Target, BED-type domain-containing protein: MTSTRKRIYQEEFLNYGFTQIEDKGIMKPQCVVCLKVLTAESFKKSQLKKHLNNLHPHLSSKPREYFVNLEMSVKKQRLNSNLRSTFNQCSASKASFEVAWLIARNKKPHTIGEQLVKPAALKMAEIMCGQKEAAKLNSVPLSAKAVKERISILAENVREQVISSIKEINALLFSLMKLQMSVVIRS

Starting minibinder: SESARRLMRRIRQMFSSLEKRIDEADRFDFDGDDDDDDDYYRGERRDELRKALRRLRRAVRKFERLLQ

All structures and binding effects described here are predicted by computation, not measured in a laboratory.

## Design 1: Glu24Asp/Leu56Met

In the starting binder, the first incumbent, Glu24 has no stable target contact, while Leu56 rests against target Ile166 and Ile169. The calculation disfavors Glu24Asp/Leu56Met. No reliable bound structure emerges, so contacts cannot explain the result or separate the replacements.

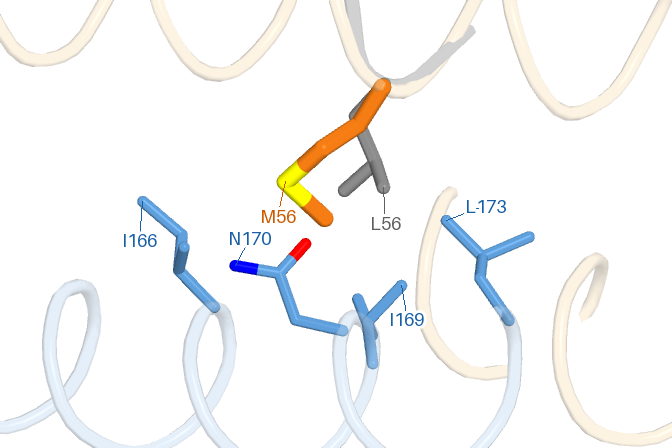
Leu56Met beside target Ile166, Ile169 and Leu173, with the old side chain gray, the new one orange and target residues blue. Throughout, dashed lines are the polar contacts of just the one model drawn; some don't hold up in repeat predictions, and the text doesn't count them.

## Design 2: Leu18Phe/Phe28Leu

Both replacements lie in the binder's first helix, where Leu18 contacts target Val162, Ile166 and Ile169, and Phe28 contacts target Trp101, Ala104, Leu154 and Ala155. The pair is disfavored. The binder cannot be placed with confidence; a ring may crowd the site of Leu18, but neither replacement is tested alone.

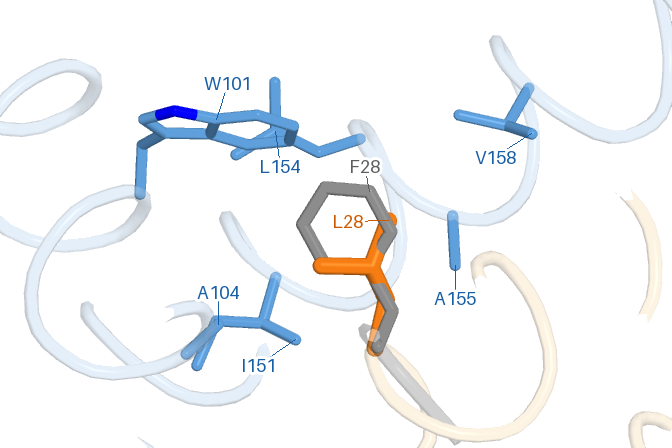
Phe28Leu among target Trp101, Ala104, Leu154 and Ala155.

## Design 3: Leu7Val/Leu18Tyr

This design shortens binder Leu7, which meets target Leu172, Ser175 and Leu176, and replaces Leu18 beside target Val162, Ile166 and Ile169. It is disfavored by the calculation. Its binding mode is uncertain, though both aromatic replacements of Leu18 now accompany a setback, suggesting limited room there.

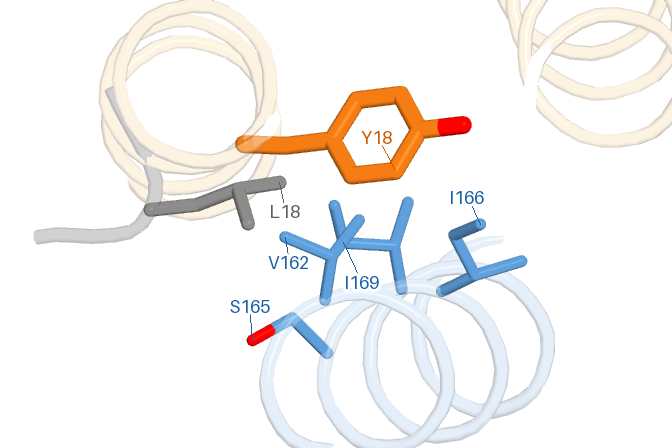
Leu18Tyr beside target Val162, Ser165, Ile166 and Ile169.

## Design 4: Ala25Phe/Phe28Leu

Binder Ala25 only grazes target Val158, whereas Phe28 sits against target Trp101, Ala104, Leu154 and Ala155. The calculation favors Ala25Phe/Phe28Leu, which becomes the incumbent.

Phe25 reaches target Ala155 and Arg159. Leu28 trades target Ala104 for Val158, and binder Arg27 gains contact with target Trp101. Positions 25 and 28 are about a helical turn apart, so moving the ring may spread nonpolar coverage along the same face. Phe28Leu also appears in disfavored Design 2, so it cannot simply be credited with the gain.

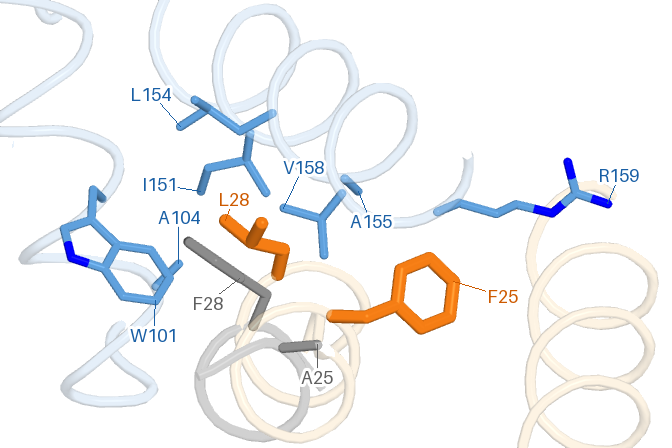
Ala25Phe/Phe28Leu with target Trp101, Leu154, Ala155, Val158 and Arg159.

## Design 5: Phe15Ala/Leu28Ile

In the incumbent, Phe15 lightly touches target Ile169, and Leu28 contacts target Trp101, Leu154, Ala155 and Val158. Phe15Ala/Leu28Ile is strongly disfavored. No dependable complex is predicted. Isoleucine branches nearer the backbone and may fit the helix poorly, or alanine may remove bulk that supports the binder's fold.

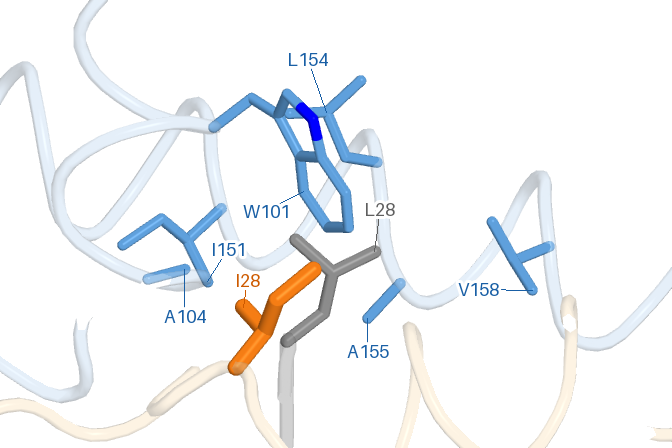
Leu28Ile, laid onto the incumbent's pose, among target Trp101, Leu154, Ala155 and Val158.

## Design 6: Ala4Leu

Near the binder's N-terminus, Ala4 brushes target Leu176, Leu179 and Gln180. The calculation strongly disfavors its replacement with leucine. The bound arrangement is unresolved, but one possibility is that this position has room only for a small side chain, despite its nonpolar neighbors.

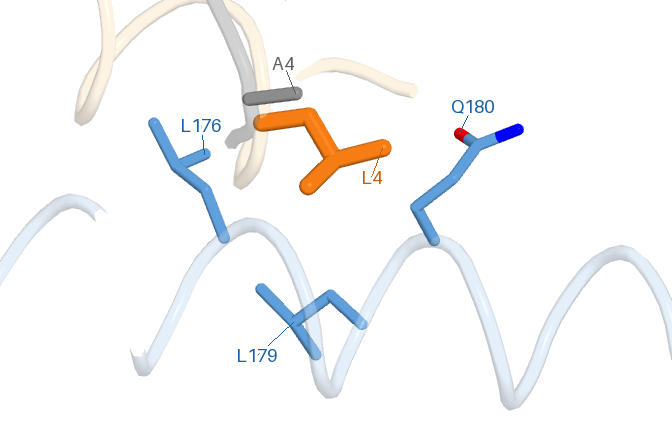
Ala4Leu near target Leu176, Leu179 and Gln180.

## Design 7: Ile11Leu/Arg27Tyr

Binder Ile11 lies against target Leu172 and Leu173, and Arg27 against target Trp101. Ile11Leu/Arg27Tyr is disfavored relative to the incumbent.

Leu11 contacts target Ile169, Leu172 and Leu176, while Tyr27 meets target Arg105 instead of Trp101. Binder Leu7 loses target Leu172 and Ser175, and binder Leu67 loses target Leu176. Disturbed packing around the binder's termini or the lost tryptophan contact could be responsible.

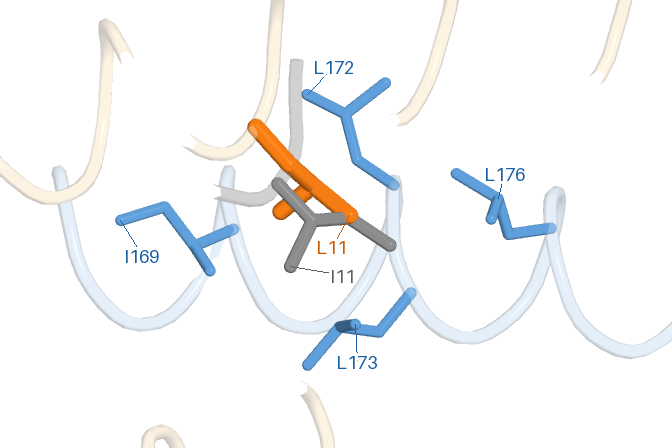
Ile11Leu among target Ile169, Leu172, Leu173 and Leu176.

## Design 8: Arg27Ile

Here the only residue replaced is binder Arg27, which leans on target Trp101. Arg27Ile is favored by the calculation and carried forward.

Ile27 keeps Trp101 and adds target Ala104. Binder Asp31 gains a hydrogen bond to target His110, although Leu28 loses target Val158. A compact nonpolar side chain probably suits this patch, and it also removes a positive charge from the vicinity of target Arg105.

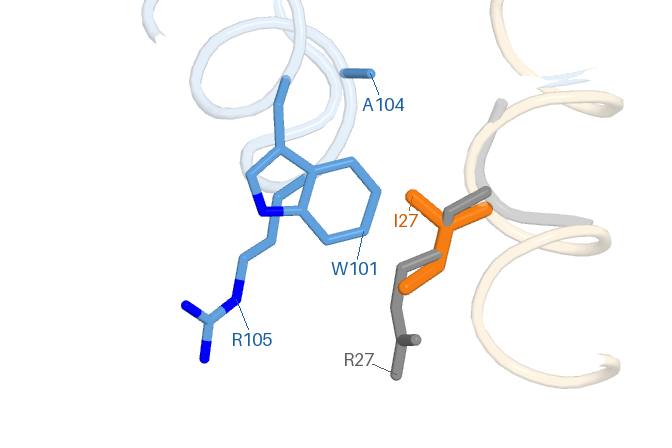
Arg27Ile beside target Trp101, Ala104 and Arg105.

## Design 9: Arg21Gln/Asp31Ala

Binder Arg21 touches and hydrogen-bonds to target Gln161, as Asp31 does with target His110. The calculation favors Arg21Gln/Asp31Ala, and both replacements enter the incumbent.

Gln21 hydrogen-bonds to target Gln161 and Ser165. Ala31 nestles against target Ala104 and Ile151 and bonds to His110 through the backbone. Binder Leu28 regains target Val158, and Leu67 reaches target Gln180. The pair plausibly preserves hydrogen bonding while reducing the cost of drawing charged groups out of water.

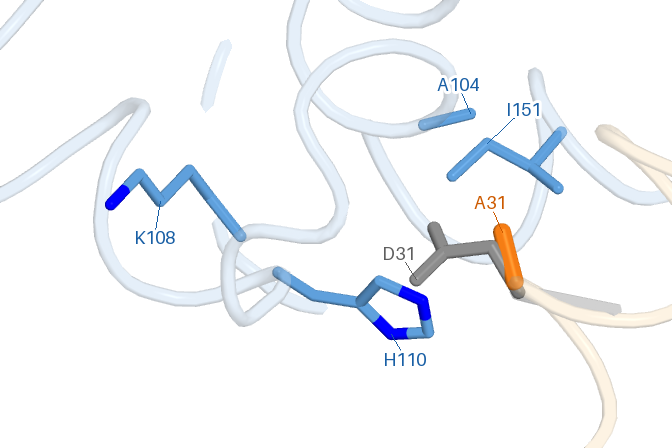
Asp31Ala with target Ala104, Lys108, His110 and Ile151.

## Design 10: Phe15Leu/Glu24Trp

Binder Phe15 now packs against target Ile169, and Glu24 against target Trp101. Phe15Leu/Glu24Trp is favored and becomes the incumbent.

Both new side chains keep the same partners, while binder Leu67 loses target Leu176 and Gln180. Leucine may fit more easily, or tryptophan may cover Trp101 more fully, but the contacts do not identify the source of the gain.

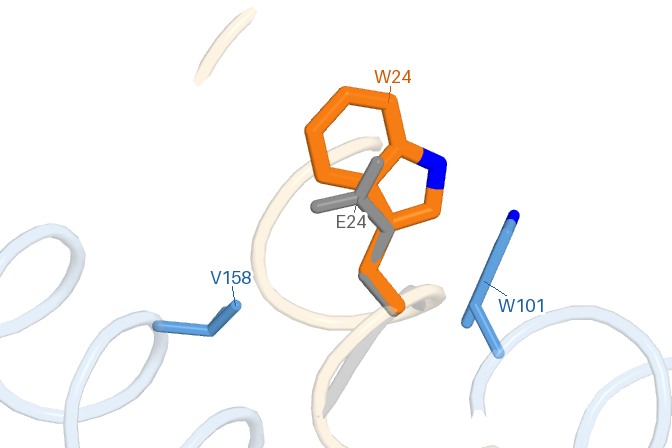
Glu24Trp beside target Trp101 and Val158.

## Design 11: Phe25Leu/Arg42Leu

Binder Phe25 covers target Ala155 and Arg159, while Arg42, in the second helix, has no persistent target partner. The calculation disfavors replacing both with leucine.

Leu25 keeps the same partners and Leu42 only skims Arg159. That target arginine also gains a salt bridge with binder Asp29 and packing from Arg45, but binder Leu15 loses target Ile169. The additions may not make up for this loss or for the smaller surface at position 25.

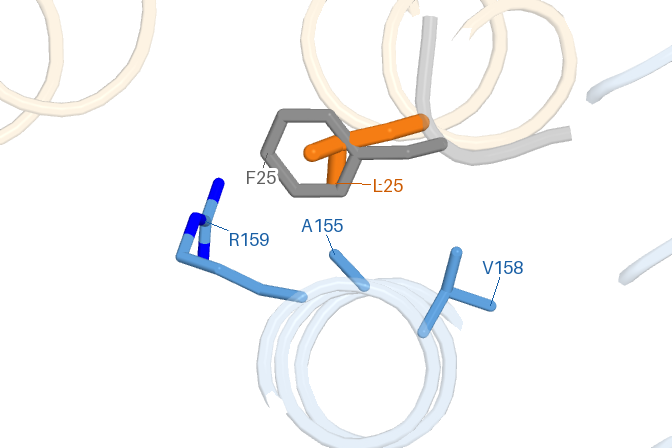
Phe25Leu against target Ala155, Val158 and Arg159.

## Design 12: Leu7Ile/Trp24Asp

Binder Leu7 contacts target Leu172, Ser175 and Leu176, and Trp24 contacts target Trp101. Leu7Ile/Trp24Asp is neither favored nor disfavored, so the incumbent stays.

Ile7 retains the leucines and Asp24 still meets Trp101. Binder Gln21 recovers a hydrogen bond to target Gln161, while Met14 and Leu18 lose target Leu172 and Ile169, respectively. Unless opposing effects cancel, tryptophan appears dispensable at position 24.

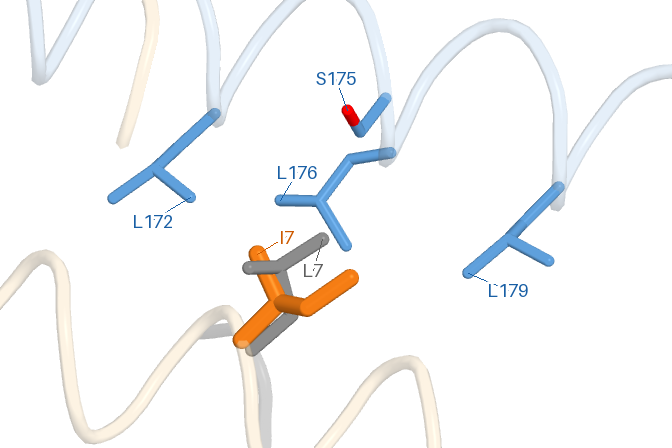
Leu7Ile beside target Leu172, Ser175, Leu176 and Leu179.

## Design 13: Tyr41Arg/Arg45Glu

Tyr41, in the binder's loop, makes no lasting target contact. Binder Arg45 forms a salt bridge with target Glu156 but also lies near the positive charge of target Arg159. Tyr41Arg/Arg45Glu is disfavored by the calculation.

Arg41 finds no stable partner, and Glu45 packs and forms a salt bridge with Arg159. The Glu156 pairing may be the more valuable one, although an effect of the loop replacement cannot be excluded.

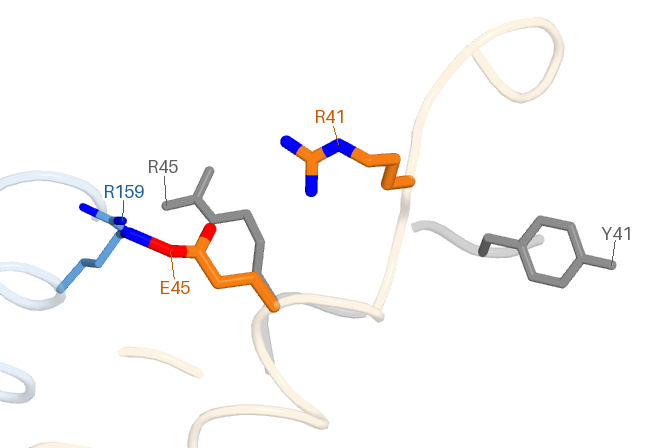
Tyr41Arg/Arg45Glu with target Arg159, the old binder laid onto the new pose.

## Design 14: Leu7Ile/Leu49Tyr

Binder Leu7 sits on target Leu172, Ser175 and Leu176, and Leu49, in the second helix, on target Val162. The calculation has no clear preference between Leu7Ile/Leu49Tyr and the incumbent, which is retained.

Ile7 again keeps the leucines. Tyr49 holds Val162 and adds packing and a hydrogen bond with target Arg159, while binder Leu18 and Gln21 gain packing against target Ser165 and Gln161, respectively. Losses may offset these gains: binder Met14 parts from target Leu172, Leu56 from target Ile166, and Arg45 from target Glu156.

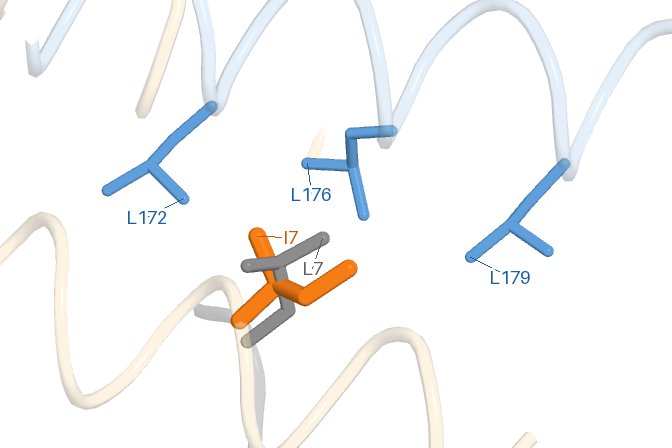
Leu7Ile near target Leu172, Leu176 and Leu179, the old binder laid onto the new pose.

## Design 15: Arg45Asp

This single replacement reverses the charge of binder Arg45, which pairs with target Glu156 close to target Arg159. It is disfavored. Asp45 forms a salt bridge with Arg159 instead, with no other contact changes. This supports the inference that reaching Glu156 matters more than relieving repulsion, though aspartate's poor helix-forming tendency may contribute.

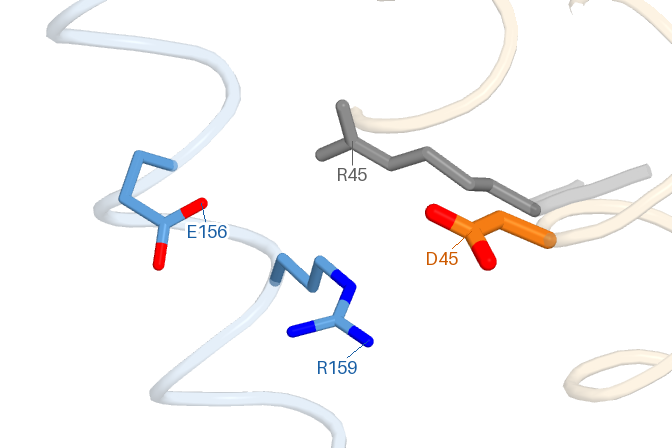
Arg45Asp with target Glu156 and Arg159.

## Design 16: Asp29Trp/Arg45Gln

Binder Asp29 makes marginal contact with target Ala155, while Arg45 bridges to target Glu156. Asp29Trp/Arg45Gln is strongly disfavored by the calculation.

Trp29 settles against Ala155, Gln45 merely grazes target Arg159, and binder Ala31 loses target Ile151. Position 45 now has no salt bridge, and the bulky ring may also displace the end of the first helix.

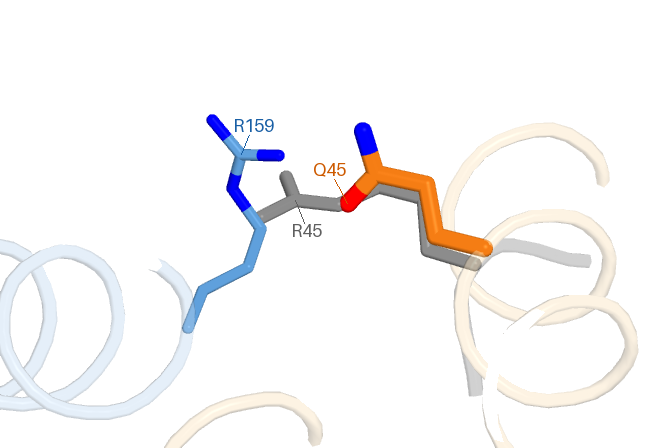
Arg45Gln near target Arg159, the old binder laid onto the new pose.

## Design 17: Trp24Val/Leu28Glu

Binder Trp24 and Leu28 both touch target Trp101, and Leu28 also meets target Leu154, Ala155 and Val158. The calculation disfavors Trp24Val/Leu28Glu by a wide margin.

Val24 keeps Trp101, but Glu28 retains only a glancing contact with Ala155. Binder Leu7 loses target Leu172, and Leu15 and Leu18 lose target Ile169, although Gln21 gains a hydrogen bond to target Gln161 and Phe25 reaches target Val158. Given the tolerance at position 24 in Design 12, a charge in the nonpolar site of Leu28 is the likelier cause.

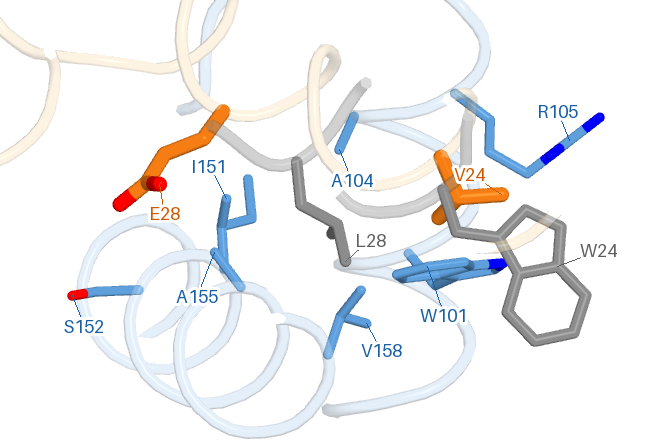
Trp24Val/Leu28Glu among target Trp101, Ala104, Ile151, Ala155 and Val158.

## Overall result

Design 10 is the best overall and is strongly favored over the start, with a confidently predicted interface. It carries Phe15Leu/Arg21Gln/Glu24Trp/Ala25Phe/Arg27Ile/Phe28Leu/Asp31Ala.

Its sequence: SESARRLMRRIRQMLSSLEKQIDWFDILDFAGDDDDDDDYYRGERRDELRKALRRLRRAVRKFERLLQ

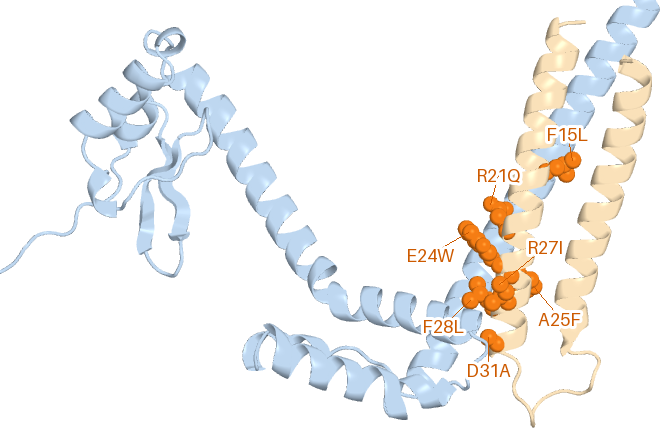
The final complex, with the target pale blue, the binder pale orange and side chains that differ from the start as orange spheres.

## What the predictions favor

The predictions favor a long nonpolar binder face along the target helix from Val162 to Met177. Binder Leu7, Ile11, Met14, Leu15, Leu18 and Ile22 supply it, joined by Leu49, Leu56, Val60 and Phe63 from the second helix. Around target Trp101, Ala104, Ile151 and Ala155, the preferred combination is an aromatic ring at binder position 25, aliphatic side chains at 27 and 28, and alanine at 31. Polar contacts complete the modelled interface: binder Gln21 with target Ser165, the Ala31 backbone with target His110, and Arg45 with target Glu156.

Binder position 24 appears permissive, and position 7 seems to accept isoleucine. Single replacements argue against leucine at 4 and aspartate at 45. Paired replacements argue, less directly, against rings at 18 or 29, alanine at 15, isoleucine or glutamate at 28, and glutamate or glutamine at 45. A new salt bridge or hydrogen bond does not by itself improve predicted binding when existing contacts are given up for it.